# Fitting a minibinder to a halobacterial DUF2249 protein

A surface that mixes exposed hydrocarbon with charged groups asks two things of a binder: to cover the nonpolar parts closely, and to leave each charge with either water or a suitable partner. The site on this target, a DUF2249 domain-containing protein from Halobacteria, posed that problem with prolines, leucines and a phenylalanine set among basic, acidic and neutral polar side chains.

Target sequence: MEPSMLDRTDAPTDRPTDHLDVRSLGPPEPLQRTLERLAELPDETVLLQRNDRVPRFLFPKLDDRGYAYETLERDDDVVTAIWKP

Starting minibinder, 94 residues: RRIRWTRDDIIAQLAQAVDVYFEVPEERLRRFGESPESIARELLEIEDDAAAFRRARRLRAKFDRDGELSRRRMDEQARRIVRTLRILRRLLAQ

The two are predicted to dock like this:
């Protein structure tokens, strides 16, 4: 299920993935948890964040930290793939 | 690298909570001269949690001109905003 999602993005498909579902969390926890997880992950790991909305406030923070990312809006959720280029 | 929470970050996150939990279209807020950000800025200045709840609750009732929302629902919405406010105050104080 999740691997087919990466095929729809420019995210690398040959790296380990980690998953973070923030749909049950309210602000500021989605942003806080995502950045904390990224700080803990090995550089080669792609993080897949599942959200109930586009995480607009995350993108400037990702830009500042040198991450690439791509968001897919689906019928029932929003997934953002985050990785080091 | 640790997250540094600026006052602008705090306002943005509280505004997002207002948008998410009140569920009032920005068009309707604008008709009352408000935005999620303006509401967030007002609530951030209220130190007392009970006072912040009462203000958030009164604002929500103001935006429900047609009386479509239950009292219990509006209480819950205001409570969620105040929960976020408490978290953000701790982050700002760091």
């Amino acid at each position: 299920m999740e691997p087919s999602m990466l095929d729809r993005t420019d995210a690398p498909t040959d790296r380990p993935t980690d998953h973070l579902d923030v749909r049950s969390l309210g602000p500021p926890e989605p942003l806080q948890r995502t950045l904390e997880r990224l700080a803990e992950l090995p550089d080669e790991t792609v993080l897949l964040q599942r959200n109930d909305r586009v995480p607009r406030f995350l993108f400037p923070k990702l830009d500042d930290r040198g991450y690439a990312y791509e968001t897919l809006e689906r019928d029932d959720d929003v997934v953002t793939a985050i990785w080091k280029p | 690298r640790r997250i540094r929470w600026t006052r602008d970050d705090i306002i943005a996150q509280l505004a997002q909570a207002v948008d998410v939990y009140f569920e009032v279209p920005e068009e309707r807020l604008r008709r009352f001269g408000e935005s999620p950000e303006s509401i967030a800025r007002e609530l951030l200045e209220i130190e007392d949690d009970a006072a912040a709840f009462r203000r958030a609750r009164r604002l929500r009732a103001k935006f429900d001109r047609d009386g479509e929302l239950s009292r219990r629902r509006m209480d819950e919405q205001a409570r969620r905003i105040v929960r976020t406010l408490r978290i953000l105050r701790r982050l700002l104080a760091q």

All structures and effects on binding described here were computed, not measured. Each candidate carried one or more replacements in the parent sequence, meaning the best binder up to that point, and only a predicted improvement changed the parent.

## 1. R1N

R1N left predicted affinity about the same. Arginine at the binder's N-terminus only grazed the target's A39, and asparagine did likewise. The positive charge apparently contributed little in this loop, and the starting design remained the parent sequence.

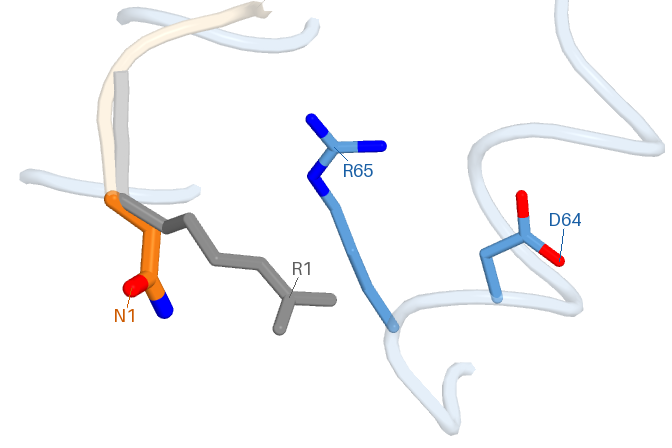
R1N near the target's D64 and R65, with the old side chain gray, the new one orange and target residues blue. In every panel, a dashed line is a polar contact in that particular model; the description keeps to bonds found in a majority of the models.

## 2. D9W

D9W was expected to reduce affinity sharply. In the binder's first helix, D9 had formed a salt bridge with the target's K61; with tryptophan there, the binder could not be placed reliably. The replacement removed a negative charge and added a bulky ring system, either of which could have disrupted the fit.

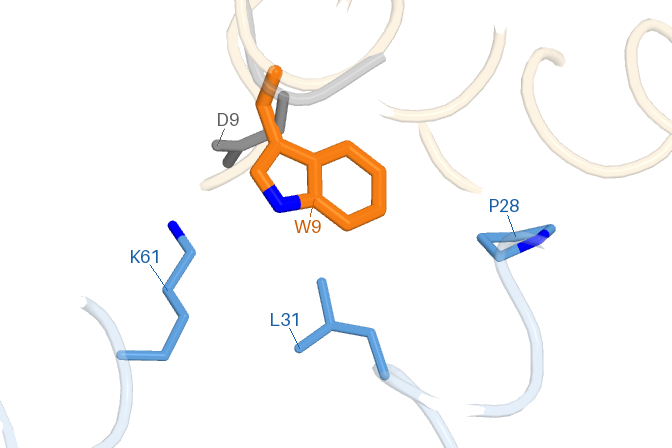
D9W overlaid on the parent's pose, with the target's P28, L31 and K61.

## 3. D9E/Q16K/R83K

A large predicted loss followed D9E/Q16K/R83K. In the parent, D9 paired with the target's K61, Q16 in the same helix rested against target residues P27 and F57, and R83 in helix 5 brushed the target's E29. The candidate had no dependable binding arrangement.

Glutamate preserves aspartate's charge but extends its reach, while lysine at position 16 brought a positive charge toward a basic part of the site. Both were plausible liabilities, although neither was tested alone.

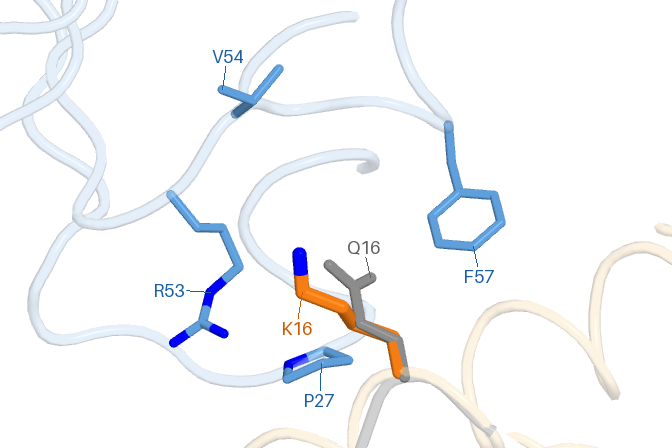
Q16K overlaid on the parent's pose, with the target's P27, R53, V54 and F57.

## 4. L91V

L91V was essentially neutral for predicted affinity. L91, in binder helix 5, made glancing contact with the target's P28 and Q32, and the shorter valine just reached Q32. Elsewhere, the binder's T84 gained packing against the target's P27. These adjustments brought no net advantage, so leucine stayed.

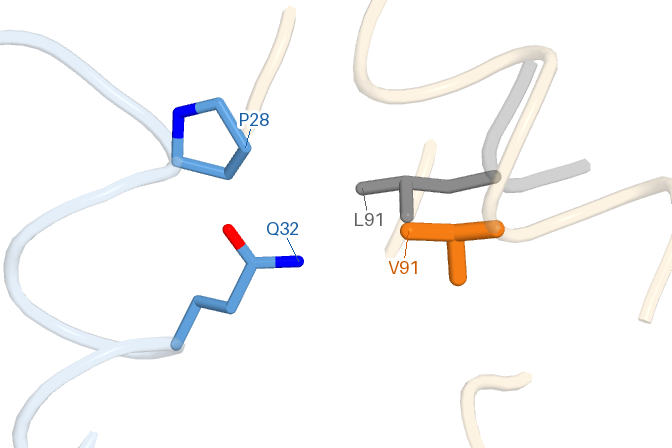
L91V beside the target's P28 and Q32.

## 5. A17Q

With A17Q, predicted affinity fell steeply. The methyl group of A17, in binder helix 1, had sat against the target's P27, and no convincing complex emerged with glutamine. An interface alanine can mark a place where two surfaces approach closely, and this one probably left too little room for a longer, polar side chain.

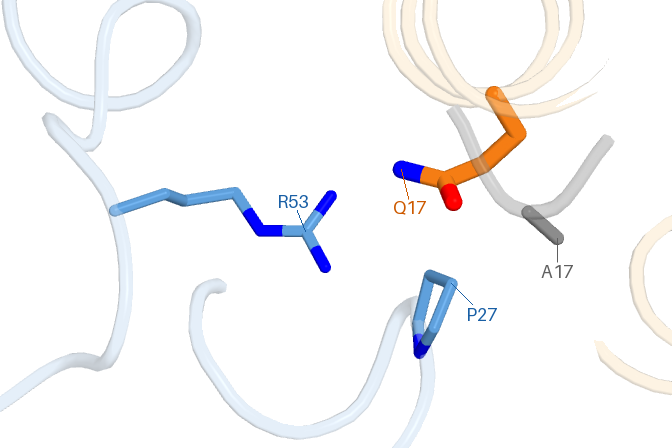
A17Q with the target's P27 and R53.

## 6. V20Y

V20Y was expected to reduce affinity. Valine in binder helix 1 had packed against the target's R53, whereas the tyrosine candidate's placement was uncertain. Aromatic rings can stack favorably on arginine, but only with suitable space and orientation. The compact valine appeared to fit this spot better and was retained.

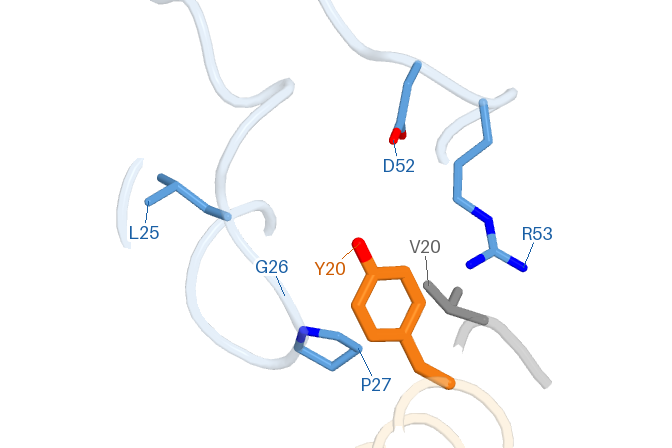
V20Y among the target's L25, G26, P27, D52 and R53.

## 7. V20Y/Y21L/S35T

The combination V20Y/Y21L/S35T gave a large predicted loss. The binder's V20 and Y21 had met the target's R53 and P27, respectively, while S35 lay in a binder loop without a stable target contact. No trustworthy pose was found afterward. Since V20Y alone had cost less, Y21L or S35T seemed to add harm, with Y21L the likelier because it removed a ring lying against proline.

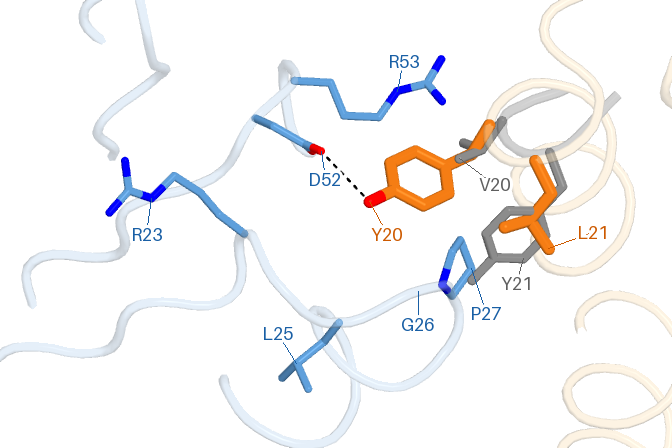
V20Y and Y21L with target residues including G26, P27 and R53.

## 8. W5I/L88H

Modelled affinity dropped greatly with W5I/L88H. W5, in the binder's N-terminal loop, had spanned the target's P28, L31 and Q32, and L88 in binder helix 5 also covered P28. The candidate's contacts could not be assigned with confidence. Isoleucine offers less surface than tryptophan, and histidine is more polar than leucine, so either might have weakened the nonpolar cover around that proline.

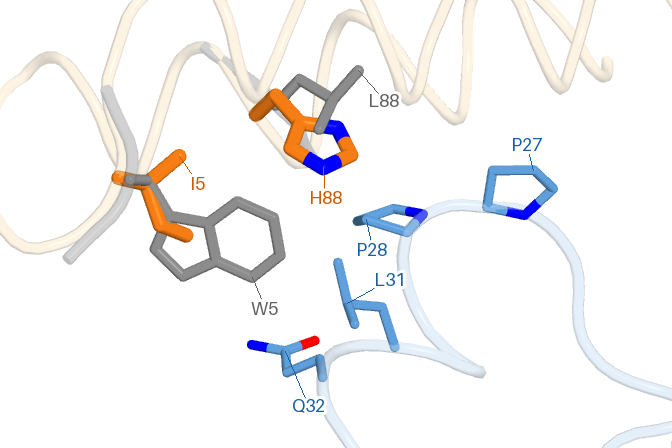
W5I and L88H overlaid on the parent's pose, with the target's P27, P28, L31 and Q32.

## 9. Q16E/F63L

Q16E/F63L was expected to enhance affinity, and it became the parent sequence. The binder's E16 preserved glutamine's packing against the target's P27 and F57 while adding a salt bridge to the target's R53. Position 63, in binder helix 4, had no persistent target contact before or after.

Adding a complementary charge with little change of shape was the more obvious explanation, although an indirect contribution from F63L could not be excluded.

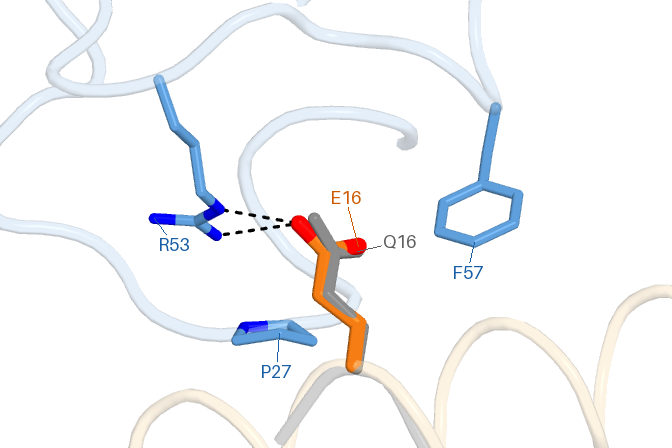
Q16E with the target's P27, R53 and F57.

## 10. R2L/R4Y/L88F

R2L/R4Y/L88F produced a predicted loss against the new parent. In the binder's N-terminal loop, R2 had only skimmed the target's R65; L2 packed against target residues E36 and A39 and made a backbone hydrogen bond to R65. Binder position 4 stayed in marginal contact with the target's K61, and F88, like L88, lay against the target's P28.

Meanwhile, the binder's Q13 lost its packing with the target's L31. That may have outweighed the additions, but the contacts did not identify which replacement was responsible.

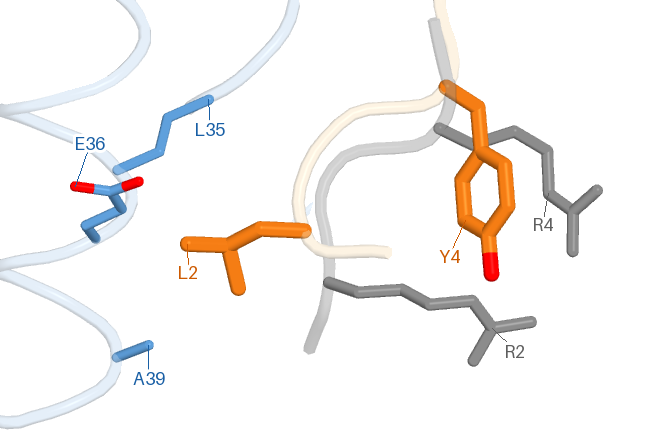
R2L and R4Y with the target's L35, E36 and A39.

## 11. R2Y/D9H/L91I

For R2Y/D9H/L91I, the prediction was a large reduction in affinity. The binder's R2 and L91 had touched the target only lightly, whereas D9 supplied the salt bridge to the target's K61. The candidate lacked a well-defined pose. Histidine cannot provide aspartate's negative charge, which made D9H the leading suspect, in keeping with D9W.

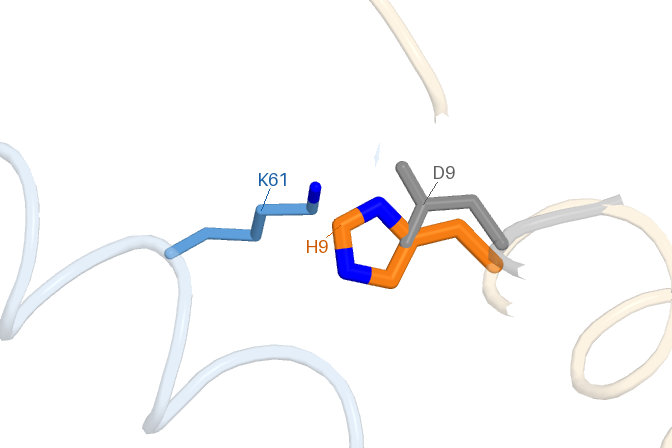
D9H overlaid on the parent's pose, beside the target's K61.

## 12. I3V/E16R/Y21L

I3V/E16R/Y21L was expected to reduce affinity severely. In the parent, loop residue I3 packed against the target's Q32 and L35, E16 paired with the target's R53, and Y21 now only brushed the target's G26 and P27. No reliable complex was obtained for the candidate. Reversing the charge at position 16 could have turned attraction into repulsion, though the two smaller side chains might also have mattered.

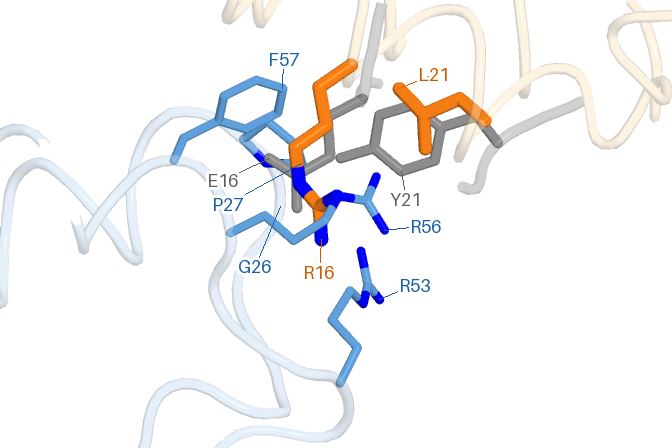
E16R and Y21L with the target's G26, P27, R53, R56 and F57.

## 13. I3T

A predicted loss accompanied I3T. Isoleucine in the binder's N-terminal loop had contacted the target's Q32 and L35; threonine kept L35, gave up Q32 and formed a hydrogen bond to the target's R65. Exposed hydrogen bonds compete with water, and this one apparently did not repay the loss of nonpolar surface.

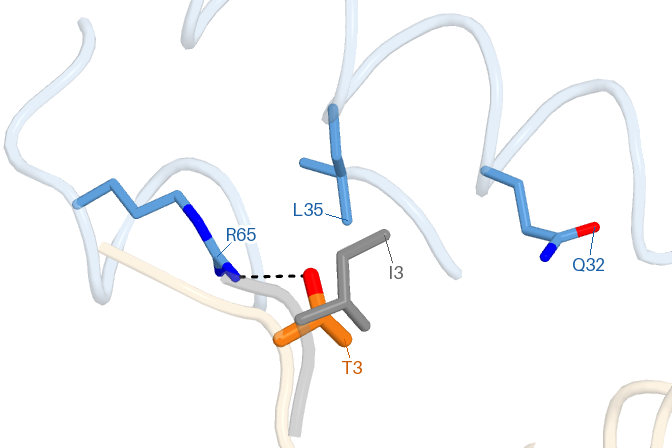
I3T with the target's Q32, L35 and R65.

## 14. R4L/T84N

R4L/T84N lowered predicted affinity by a wide margin. The binder's R4 had scarcely reached the target's K61, but T84 in helix 5 had hydrogen-bonded to the backbone of the target's P27. Where the candidate would sit was unclear. Asparagine can also donate a hydrogen bond, yet its different reach and shape may have suited this loop poorly. A role for R4L remained possible.

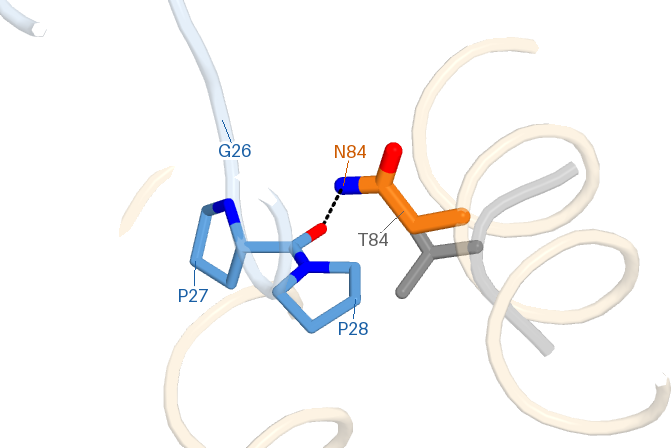
T84N beside the target's G26, P27 and P28.

## 15. R1A/A12T/E16Y

R1A/A12T/E16Y brought a predicted gain, and all three replacements entered the parent sequence. Binder position 1 remained peripheral, and T12 in helix 1 met the target's F57 as alanine had. Y16 gave up the salt bridge to the target's R53 but still packed against P27 and F57. The binder's I87 and L91 also gained packing with the target's E29 and Q32, respectively.

Tyrosine offers a broad face to proline and phenylalanine rings, which may have compensated for the lost charge pair. No replacement could be credited individually, but the salt bridge was evidently dispensable in this combination.

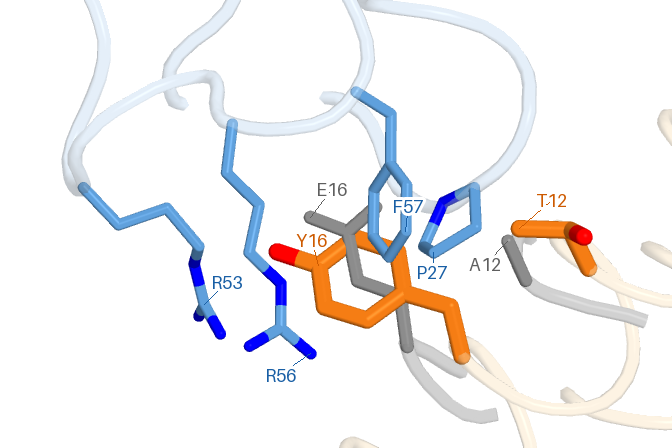
E16Y and A12T with the target's P27, R53, R56 and F57.

## 16. R65E

Predicted affinity was virtually unchanged by R65E. This binder loop residue, distinct from the target's R65, made no lasting target contact with either charge. The reversal probably lay too far from the interface to matter, and it was not carried forward.

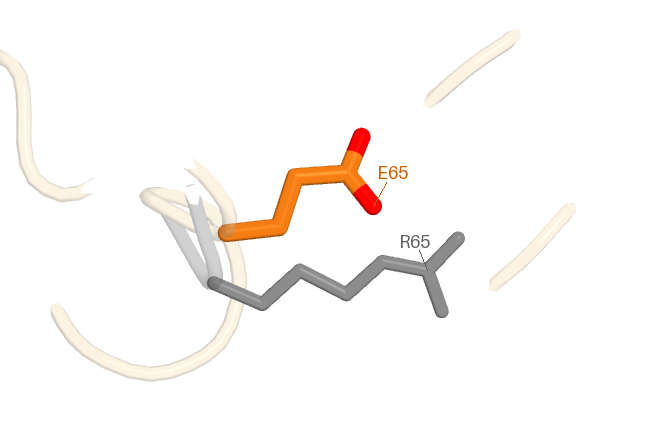
R65E in the binder, with no target residue close enough to be drawn.

## 17. Q13M

Q13M was expected to enhance affinity greatly, and it was kept. In binder helix 1, glutamine had packed against the target's P28 and L31; methionine retained both and reached the target's Q32. Its flexible, nonpolar side chain probably suited the proline and leucine better than an amide, which is costly to bury without hydrogen-bond partners.

The pose also shifted. The binder's W5 moved from the target's P28 and L31 onto L35 and E36, I3 gained the target's A39, and R83 lost a salt bridge to the target's E29. The gain belonged to one replacement, but may have reflected this wider rearrangement too.

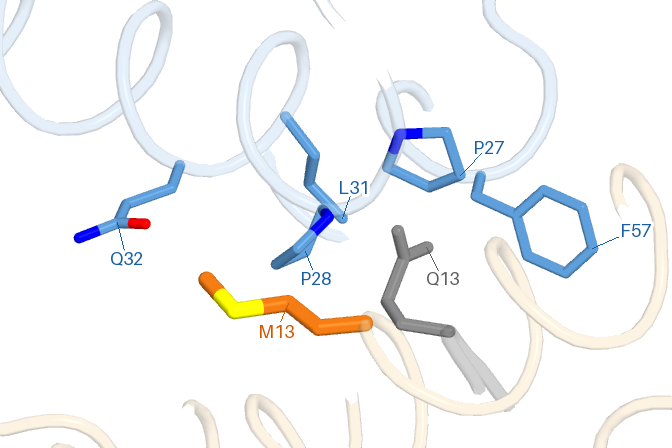
Q13M among the target's P27, P28, L31, Q32 and F57.

## The final design

Candidate 17 was the best overall, with a large predicted gain in affinity over the start. Its net replacements were R1A/A12T/Q13M/Q16Y/F63L.

Final sequence: ARIRWTRDDIITMLAYAVDVYFEVPEERLRRFGESPESIARELLEIEDDAAAFRRARRLRAKLDRDGELSRRRMDEQARRIVRTLRILRRLLAQ

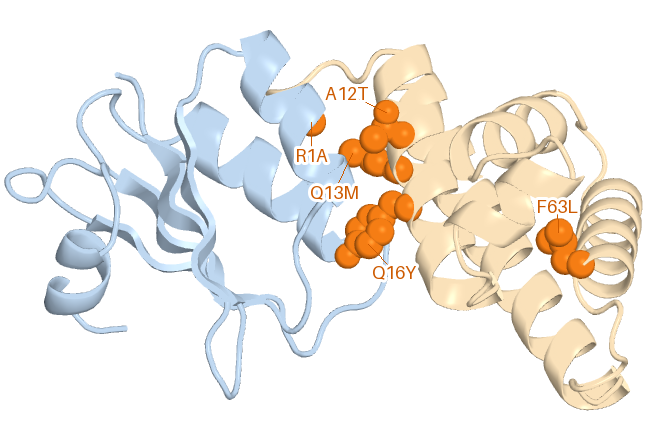
The final complex, with the target pale blue, the binder pale orange and side chains that differ from the start as orange spheres.

## What this target wants from a binder

The predictions favored close packing by binder helix 1 over the target's P27, P28, L31 and F57. Flexible, nonpolar M13 had the clearest support. Aromatic Y16, which finally touched all four residues and the target's P30, arrived alongside T12, which packed against F57 and hydrogen-bonded to the target's K61. Nearby, small A17 and compact V20 were preferred, with Y21 also lying against the target's P27.

Acidic binder residues met the site's basic groups: D9 paired with the target's K61 and R65, and D19, never varied, with the target's R56. The binder's hydrophobic I3 and W5 covered the target helix around L35, while its T84 and L88 rested against the target's P28.

The predictions disfavored the larger residues tried at binder positions 17 and 20, polar threonine at 3, and every candidate that replaced D9. Positive charge at 16 and replacements at 5, 21, 84 and 88 also accompanied losses, though only in combinations. Overall, they favored improving the nonpolar fit at the center while preserving the aspartate at its charged border.